# Substitutions in a nanobody against CcmA

The target was the cell shape determination protein CcmA from Burkholderiaceae, possibly represented by one domain.

Target sequence: MESFDTLVGKSSVIHGRMTVHDSLRIDGKVFGNLEPADKYPCSIAVGPSGVVTGNIHCNKAYIAGKVIGNIFAKELIFLSDCAVVHGDISAEAFTIATGAVIEGTMLQANRKVRNPQSNQLRSSTSASSMTSV

Starting nanobody sequence: QVQLVESGGGSVQAGGSLRLSCAASGYTDNIFAMAWFRQAPGKGDERVAVIFIPFNYPNYADSVKGRFTISQDNAKNTVYLQMNSLKPEDTALYYCASQYLGPSKTPEINWGQGTQVTVSS

The two are predicted to dock like this:
Amino acid sequence: MESFDTLVGKSSVIHGRMTVHDSLRIDGKVFGNLEPADKYPCSIAVGPSGVVTGNIHCNKAYIAGKVIGNIFAKELIFLSDCAVVHGDISAEAFTIATGAVIEGTMLQANRKVRNPQSNQLRSSTSASSMTSV
Amino acid sequence: QVQLVESGGGSVQAGGSLRLSCAASGYTDNIFAMAWFRQAPGKGDERVAVIFIPFNYPNYADSVKGRFTISQDNAKNTVYLQMNSLKPEDTALYYCASQYLGPSKTPEINWGQGTQVTVSS
């Protein structure tokens, strides 16, 4: 299961650019851009209490809090039901829960045929139904 | 591929408790959500609880709030459903689901076969 090694806690406020090696979970506030520390993939999670004001560059982004800025993820952007994004989002794949808010444009950078996984055994159940409140 | 195996079902009297387990195996590193669903006889599926793995953040159906608790153990690739104060209307087949980024870099959902919970009055 996805795990995260570095945490910006709920009471923390960070000003400045953060370079991320491997993984970062944000439950506090960040004013600045989030970028990979190296050419290795990185995963960024913004928790329900987290706020990022700045752009996010990563491989996978998991958003349950607020992002004021653009998100550029190579593989996946996941938005939970509580997610709020004010900016543009770009990824190869999106999973967007019912209730997520996007005030910007959405670009699927690399078109892939999505598997109809939600209608195999539980045809009334969609990906958004699994993850939405 | 992700395989899900539920356990911990059984029969219990009303007011009792059960703890369900859903163990994930196979391609588990990219699982980012897990949920419990239930299907009662003659009824449609109901999502009982979901946990968002990156945040360790649960959400519940109104019908189970305050009685059921979902939790995760990432070291064991397992989620649990603690069911307290059980009622006869909780009788159902309980099954888990996982959402993960598959090998083709597309989000996929995988489903378990389920475990029966029977609550007698």

Every structure and binding effect described here was computed rather than measured. Numbering is sequential along each chain, following no antibody scheme.

## The site

The nanobody lay across several target strands and their adjoining loops. Binder F32 rested on target Y62, L76 and F78, and binder F55 against target A45 to P48 and Y62 to A64. CDR3 reached target K60, E75 and A93, while the framework met the target's C-terminal tail.

Each trial modified the parent, meaning the best design up to that point. Substitutions always refer to the binder.

## Trial 1: I31F, Y57R, S98Y, P107S

With these substitutions, predicted binding went down. In the parent, binder I31, Y57 and P107 had touched target M1, P48 and A93 respectively, while binder S98 only grazed the tail. The variant had no reliable pose, so the loss could not be traced, and the starting design remained the parent.

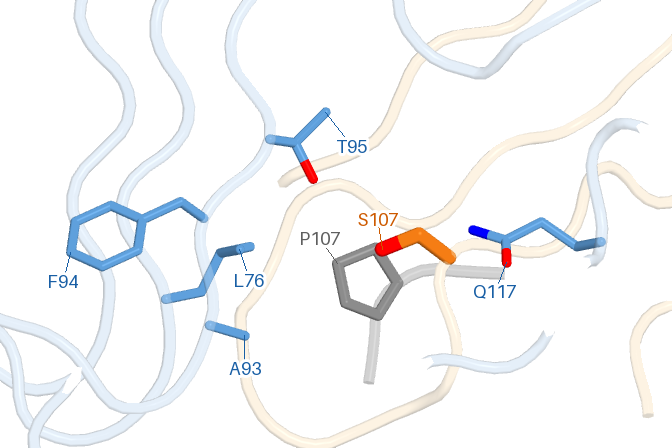
P107S near target L76, A93 and T95, laid onto the parent's pose, with the old side chain gray, the new one orange and target residues blue. Dashes in these pictures mark polar contacts in a single prediction; the discussion ignores those that don't recur across predictions.

## Trial 2: K105R

The binding outlook for K105R was likely neutral. The CDR3 lysine had formed a salt bridge with target E75. Arginine still lay against that residue but paired with target E92 instead, apparently trading one ion pair for a comparable one. It was not adopted.

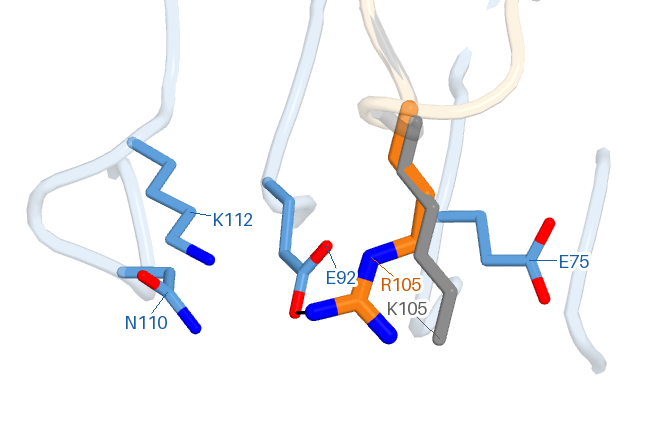
K105R with target E75, E92 and K112.

## Trial 3: A33V, M34V, P54R, P107V

This variant was predicted to come out behind the parent and was discarded. Binder A33 and M34 had scarcely reached the target, while the prolines had met target F4, Y62 and A93. No dependable pose emerged. Arginine at 54 may have suited its aromatic neighbors poorly, but its effect was not isolated.

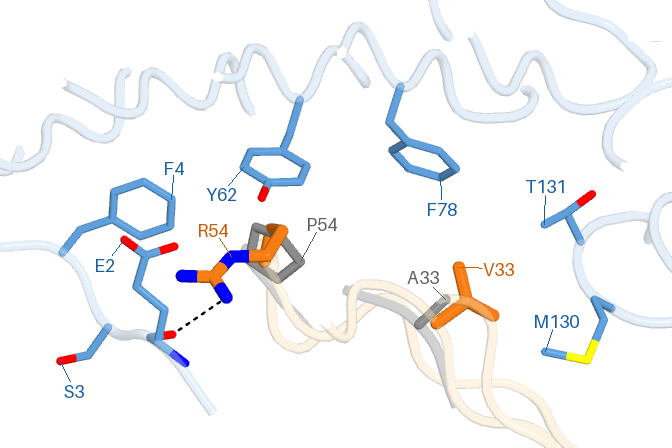
P54R and A33V with target F4, Y62, F78 and M130.

## Trial 4: F32L, P54V, L101Y, P107I

The target was expected to find this variant a tighter partner, and it became the parent. Binder L32 kept the phenylalanine's contacts with target Y62, L76 and F78. In CDR2, V54 stayed against target F4 and Y62 and added a backbone hydrogen bond to target R25. In CDR3, I107 still met target A93, while Y101 reached beyond target K60 and L76 to E75 and A93.

The broader tyrosine and the new hydrogen bond plausibly outweighed binder I31's lost contacts with the target's N-terminus, although no single substitution could be credited.

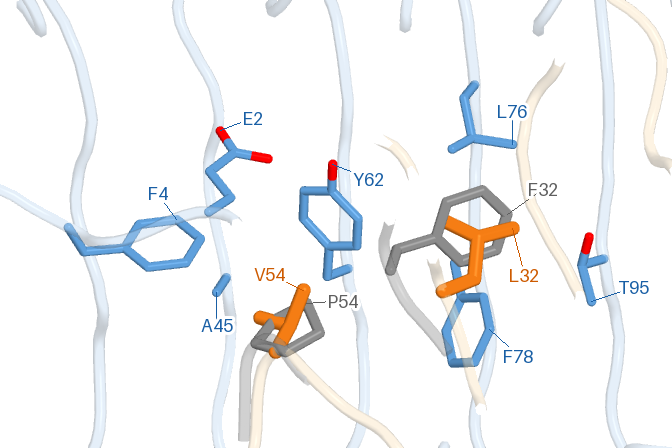
F32L and P54V with target F4, Y62, L76 and F78.

## Trial 5: M34H, V54F, F55Y, Q99L

These substitutions yielded a binder predicted to grip far less firmly, and none was kept. Binder V54 and F55 had fitted around target Y62, and binder Q99 had hydrogen-bonded to the tail's backbone. Enlarging both CDR2 residues may have crowded the site, though without a credible pose this remained conjecture.

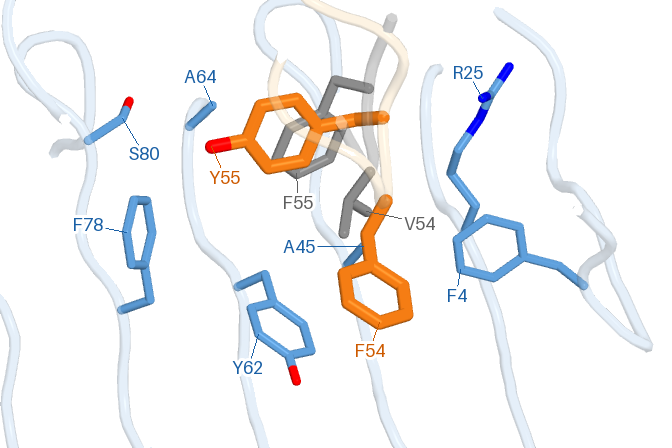
F55Y and V54F with target F4, R25, Y62 and A64.

## Trial 6: D29S, L32F, F55I, Y101L

What followed from this set was a large predicted impairment, leaving the parent in place. Binder positions 32 and 101 reverted to their starting residues, and position 55 lost the ring that had lain against target A45, Y62 and A64. Branched isoleucine may not have replaced that flat surface, but no trustworthy pose was available to show it.

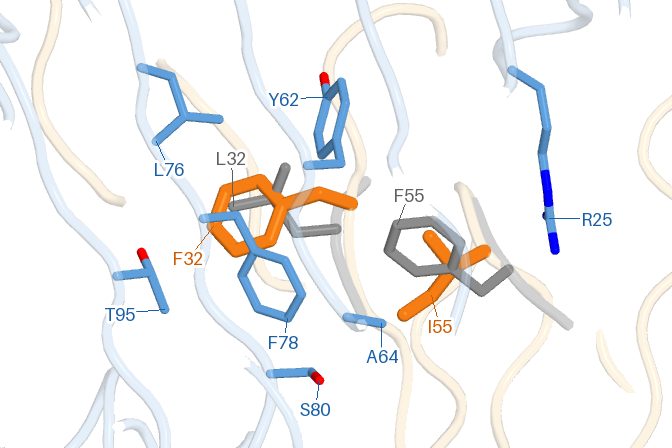
F55I and L32F with target Y62, A64, L76 and F78.

## Trial 7: A33R

With A33R, predicted binding stayed put. The CDR1 alanine had hardly reached the tail, whereas arginine lay against target F78 and M130 and hydrogen-bonded to the latter's backbone. Binder F52 and Q99 each lost a tail contact, perhaps cancelling the benefit. The parent was retained.

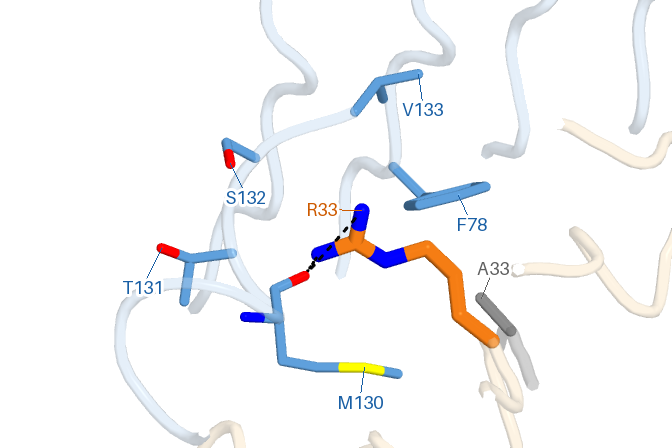
A33R with target F78 and M130 to V133.

## Trial 8: A33R, N59K, Q99E, K105R

The outlook for this combination was likely positive, and it became the parent. In CDR2, K59 turned a hydrogen bond with target D81 into a salt bridge. Binder R105 paired with target E92, which the lysine had only brushed. Binder R33 met target F78 and bonded to the backbone of the terminal V133, while binder E99 exchanged target A127 and M130 for T95 and V133.

A33R and K105R had each appeared neutral alone, the latter in an earlier parent. The gain therefore probably arose from N59K, Q99E or cooperation within the set.

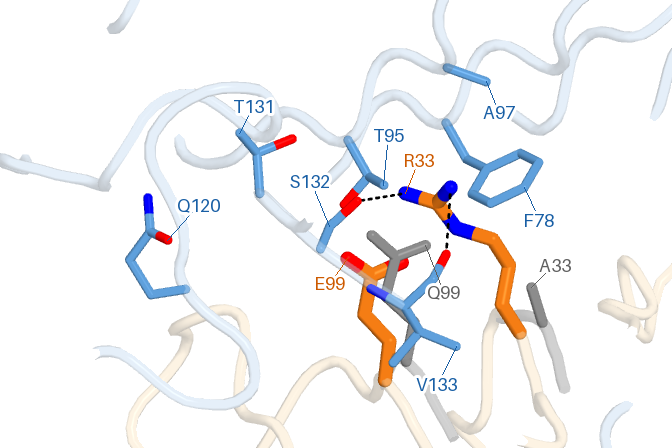
Q99E and A33R with target F78, T95 and V133.

## Trial 9: D29S

D29S was predicted to come out level with the parent and was not kept. The CDR1 aspartate had made only glancing contact with target M1 and E2. Serine formed a backbone-to-backbone hydrogen bond with target E2, which evidently added little.

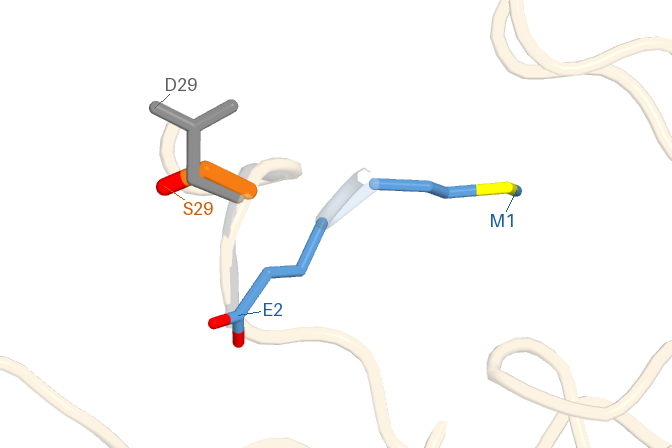
D29S with target M1 and E2.

## Trial 10: N30S, K59N, E99Q, Y101L

The target was expected to find this variant a looser partner, so the parent stood. Binder S30 kept the asparagine's hydrogen bond to target K60 and added one to Y62. However, binder N59 offered target D81 only a hydrogen bond, binder Q99 lost target V133, and binder L101 merely skimmed the surface tyrosine had covered. Together these losses probably outweighed the gains, including a salt bridge from binder D29 to target K60.

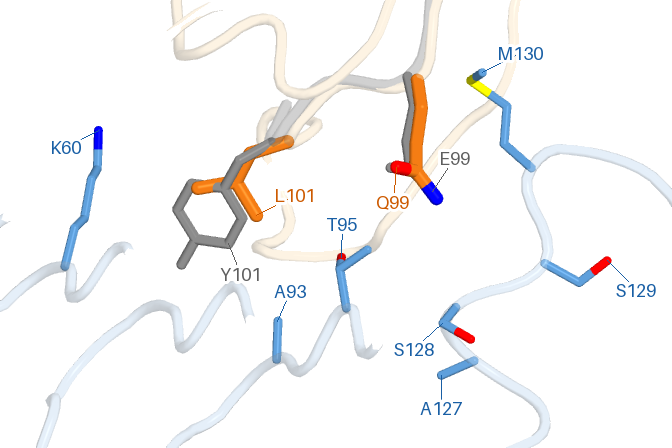
Y101L and E99Q with target K60, A93 and T95.

## Trial 11: D29Q, L32H, A35Y, Y101H

This set yielded a much weaker predicted grip and was dropped. Binder L32 and Y101 had both rested on target L76, while binder D29 and A35 had little contact. Polar histidines may have matched that hydrophobic patch badly, but the pose was too uncertain to assign a cause.

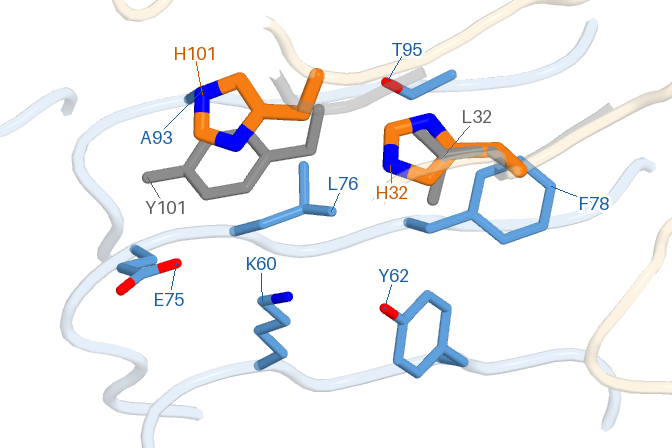
Y101H and L32H with target K60, L76 and F78.

## Trial 12: D29G, Y57F, Y101A, S104F

These changes brought a severe predicted impairment, and the parent was unchanged. Y57F removed the hydroxyl from a residue that had hydrogen-bonded to target D81, and Y101A removed the ring spanning target K60, E75 and L76. Binder S104 had made a backbone hydrogen bond to target R111. Either truncation could have mattered, but no convincing pose was obtained.

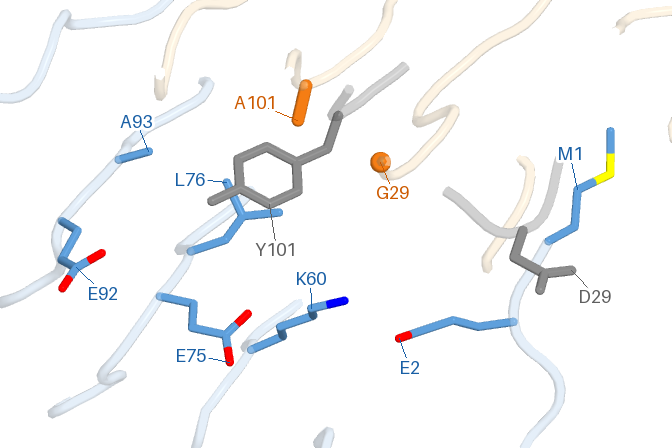
Y101A and D29G with target M1, E2, K60, E75 and L76.

## Trial 13: P58G

With P58G, predicted binding went up sharply, and the variant became the parent. Neither proline nor glycine at this CDR2 position made a steady target contact. Neighboring binder Y57, however, gained contact with target P48 and a hydrogen bond to S80, and binder L32 regained target Y62. Binder Y101 and I107 lost target A93.

Proline restricts backbone angles, whereas glycine permits many. The added freedom probably let CDR2 settle more favorably, an indirect effect of a single substitution.

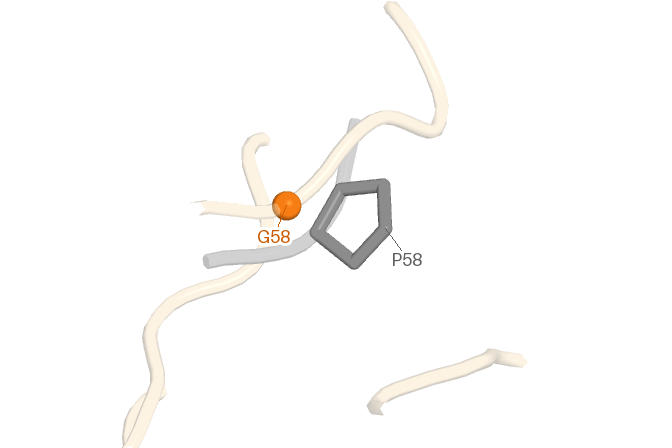
P58G, with no target residue close enough to be drawn.

## Trial 14: T106Y

The binding outlook for T106Y was likely neutral. The CDR3 threonine had no persistent partner, while tyrosine lay against target R114 and hydrogen-bonded to its backbone. These peripheral contacts apparently contributed little, and the substitution was not adopted.

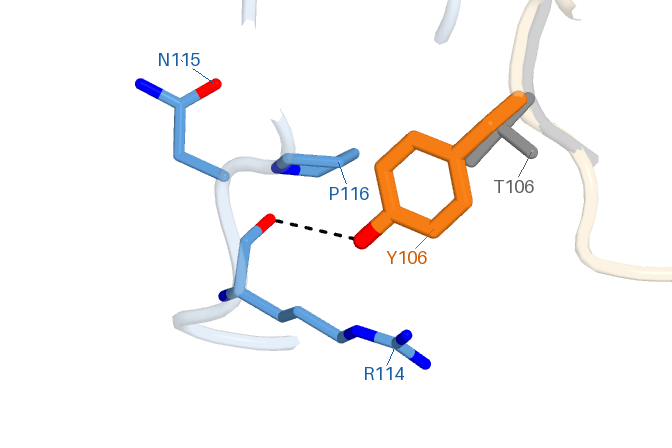
T106Y with target R114, N115 and P116.

## Trial 15: I53V

I53V was predicted to finish level with the parent, which was retained. Both CDR2 side chains touched target M1, suggesting that isoleucine's extra carbon was dispensable.

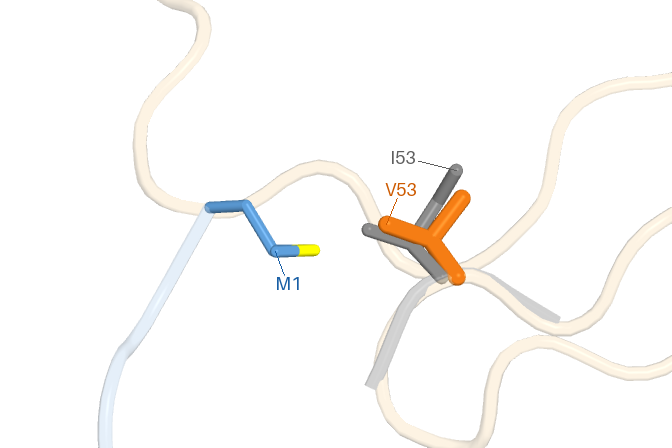
I53V with target M1.

## Trial 16: K59N, E99Q, Y101L, I109V

The target was expected to find this variant a far looser partner, and it was discarded. Binder N59 again gave up the salt bridge to target D81. Binder L101 kept target L76 but lost K60 and E75, and binder V109 no longer held target S132 and V133. Binder Q99 preserved the glutamate's contacts, so the other three substitutions offered the more visible explanation.

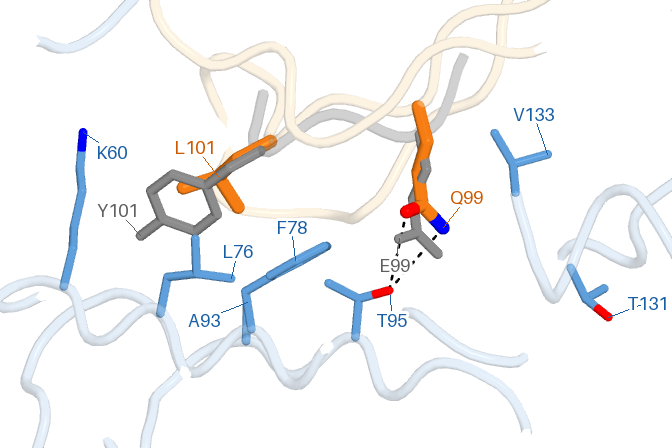
Y101L and E99Q with target K60, L76, T95 and V133.

## Trial 17: F55Y, Y57L, Y101S, T106G

These substitutions yielded a binder modelled to grip much less firmly, and none was carried forward. Binder Y57 had hydrogen-bonded to target S80 and D81, which a leucine side chain cannot do. Serine removed the ring at 101, and F55Y added a hydroxyl at a closely surrounded position. With no secure pose, their shares of the loss remained unknown.

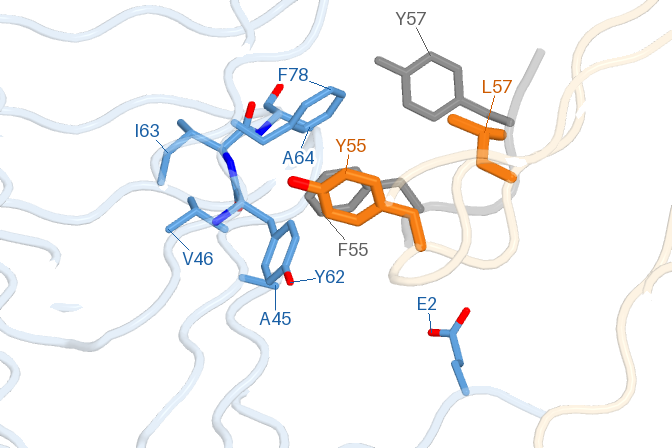
F55Y and Y57L with target A45, Y62, A64 and F78.

## The final design

The best design came from trial 13 and carried F32L, A33R, P54V, P58G, N59K, Q99E, L101Y, K105R and P107I. It was predicted to bind far better than the start, and its interface was modelled with confidence.

Final sequence: QVQLVESGGGSVQAGGSLRLSCAASGYTDNILRMAWFRQAPGKGDERVAVIFIVFNYGKYADSVKGRFTISQDNAKNTVYLQMNSLKPEDTALYYCASEYYGPSRTIEINWGQGTQVTVSS

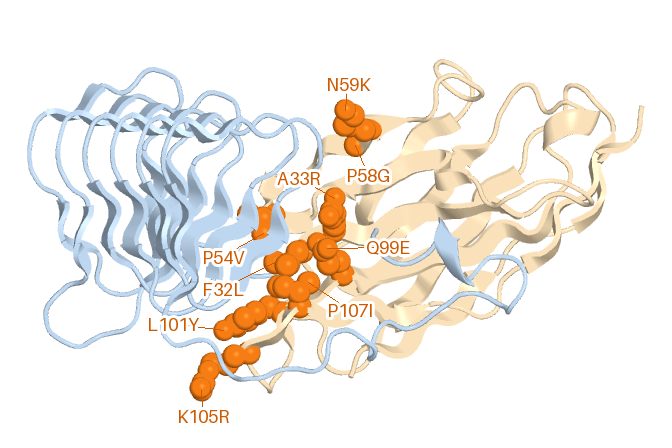
The final complex, with the target pale blue, the binder pale orange and side chains differing from the start as orange spheres.

## What the target wants from a binder

The predictions favored hydrophobic cover around target Y62, L76 and F78, supplied by binder L32, V54 and F55, and a broad tyrosine at binder position 101 across target K60, E75 and L76. Every variant that replaced F55 or Y101 fell behind, although always with other changes present.

Beside this core, they favored binder Y57 hydrogen-bonding to target S80 and D81, flexible glycine at 58, and lysine at 59 opposite target D81. P58G was the only gain isolated to one substitution. Binder R33, E99 and I109 held the target's terminal V133, and binder R105 paired with target E92, though neither arginine helped alone.

On the same computed evidence, the changes to avoid were proline at binder position 58 and, less certainly, bulky residues at 54, histidine at 32 and smaller residues at 57 or 101. Extra contacts with target E2 or R114 brought no clear predicted benefit.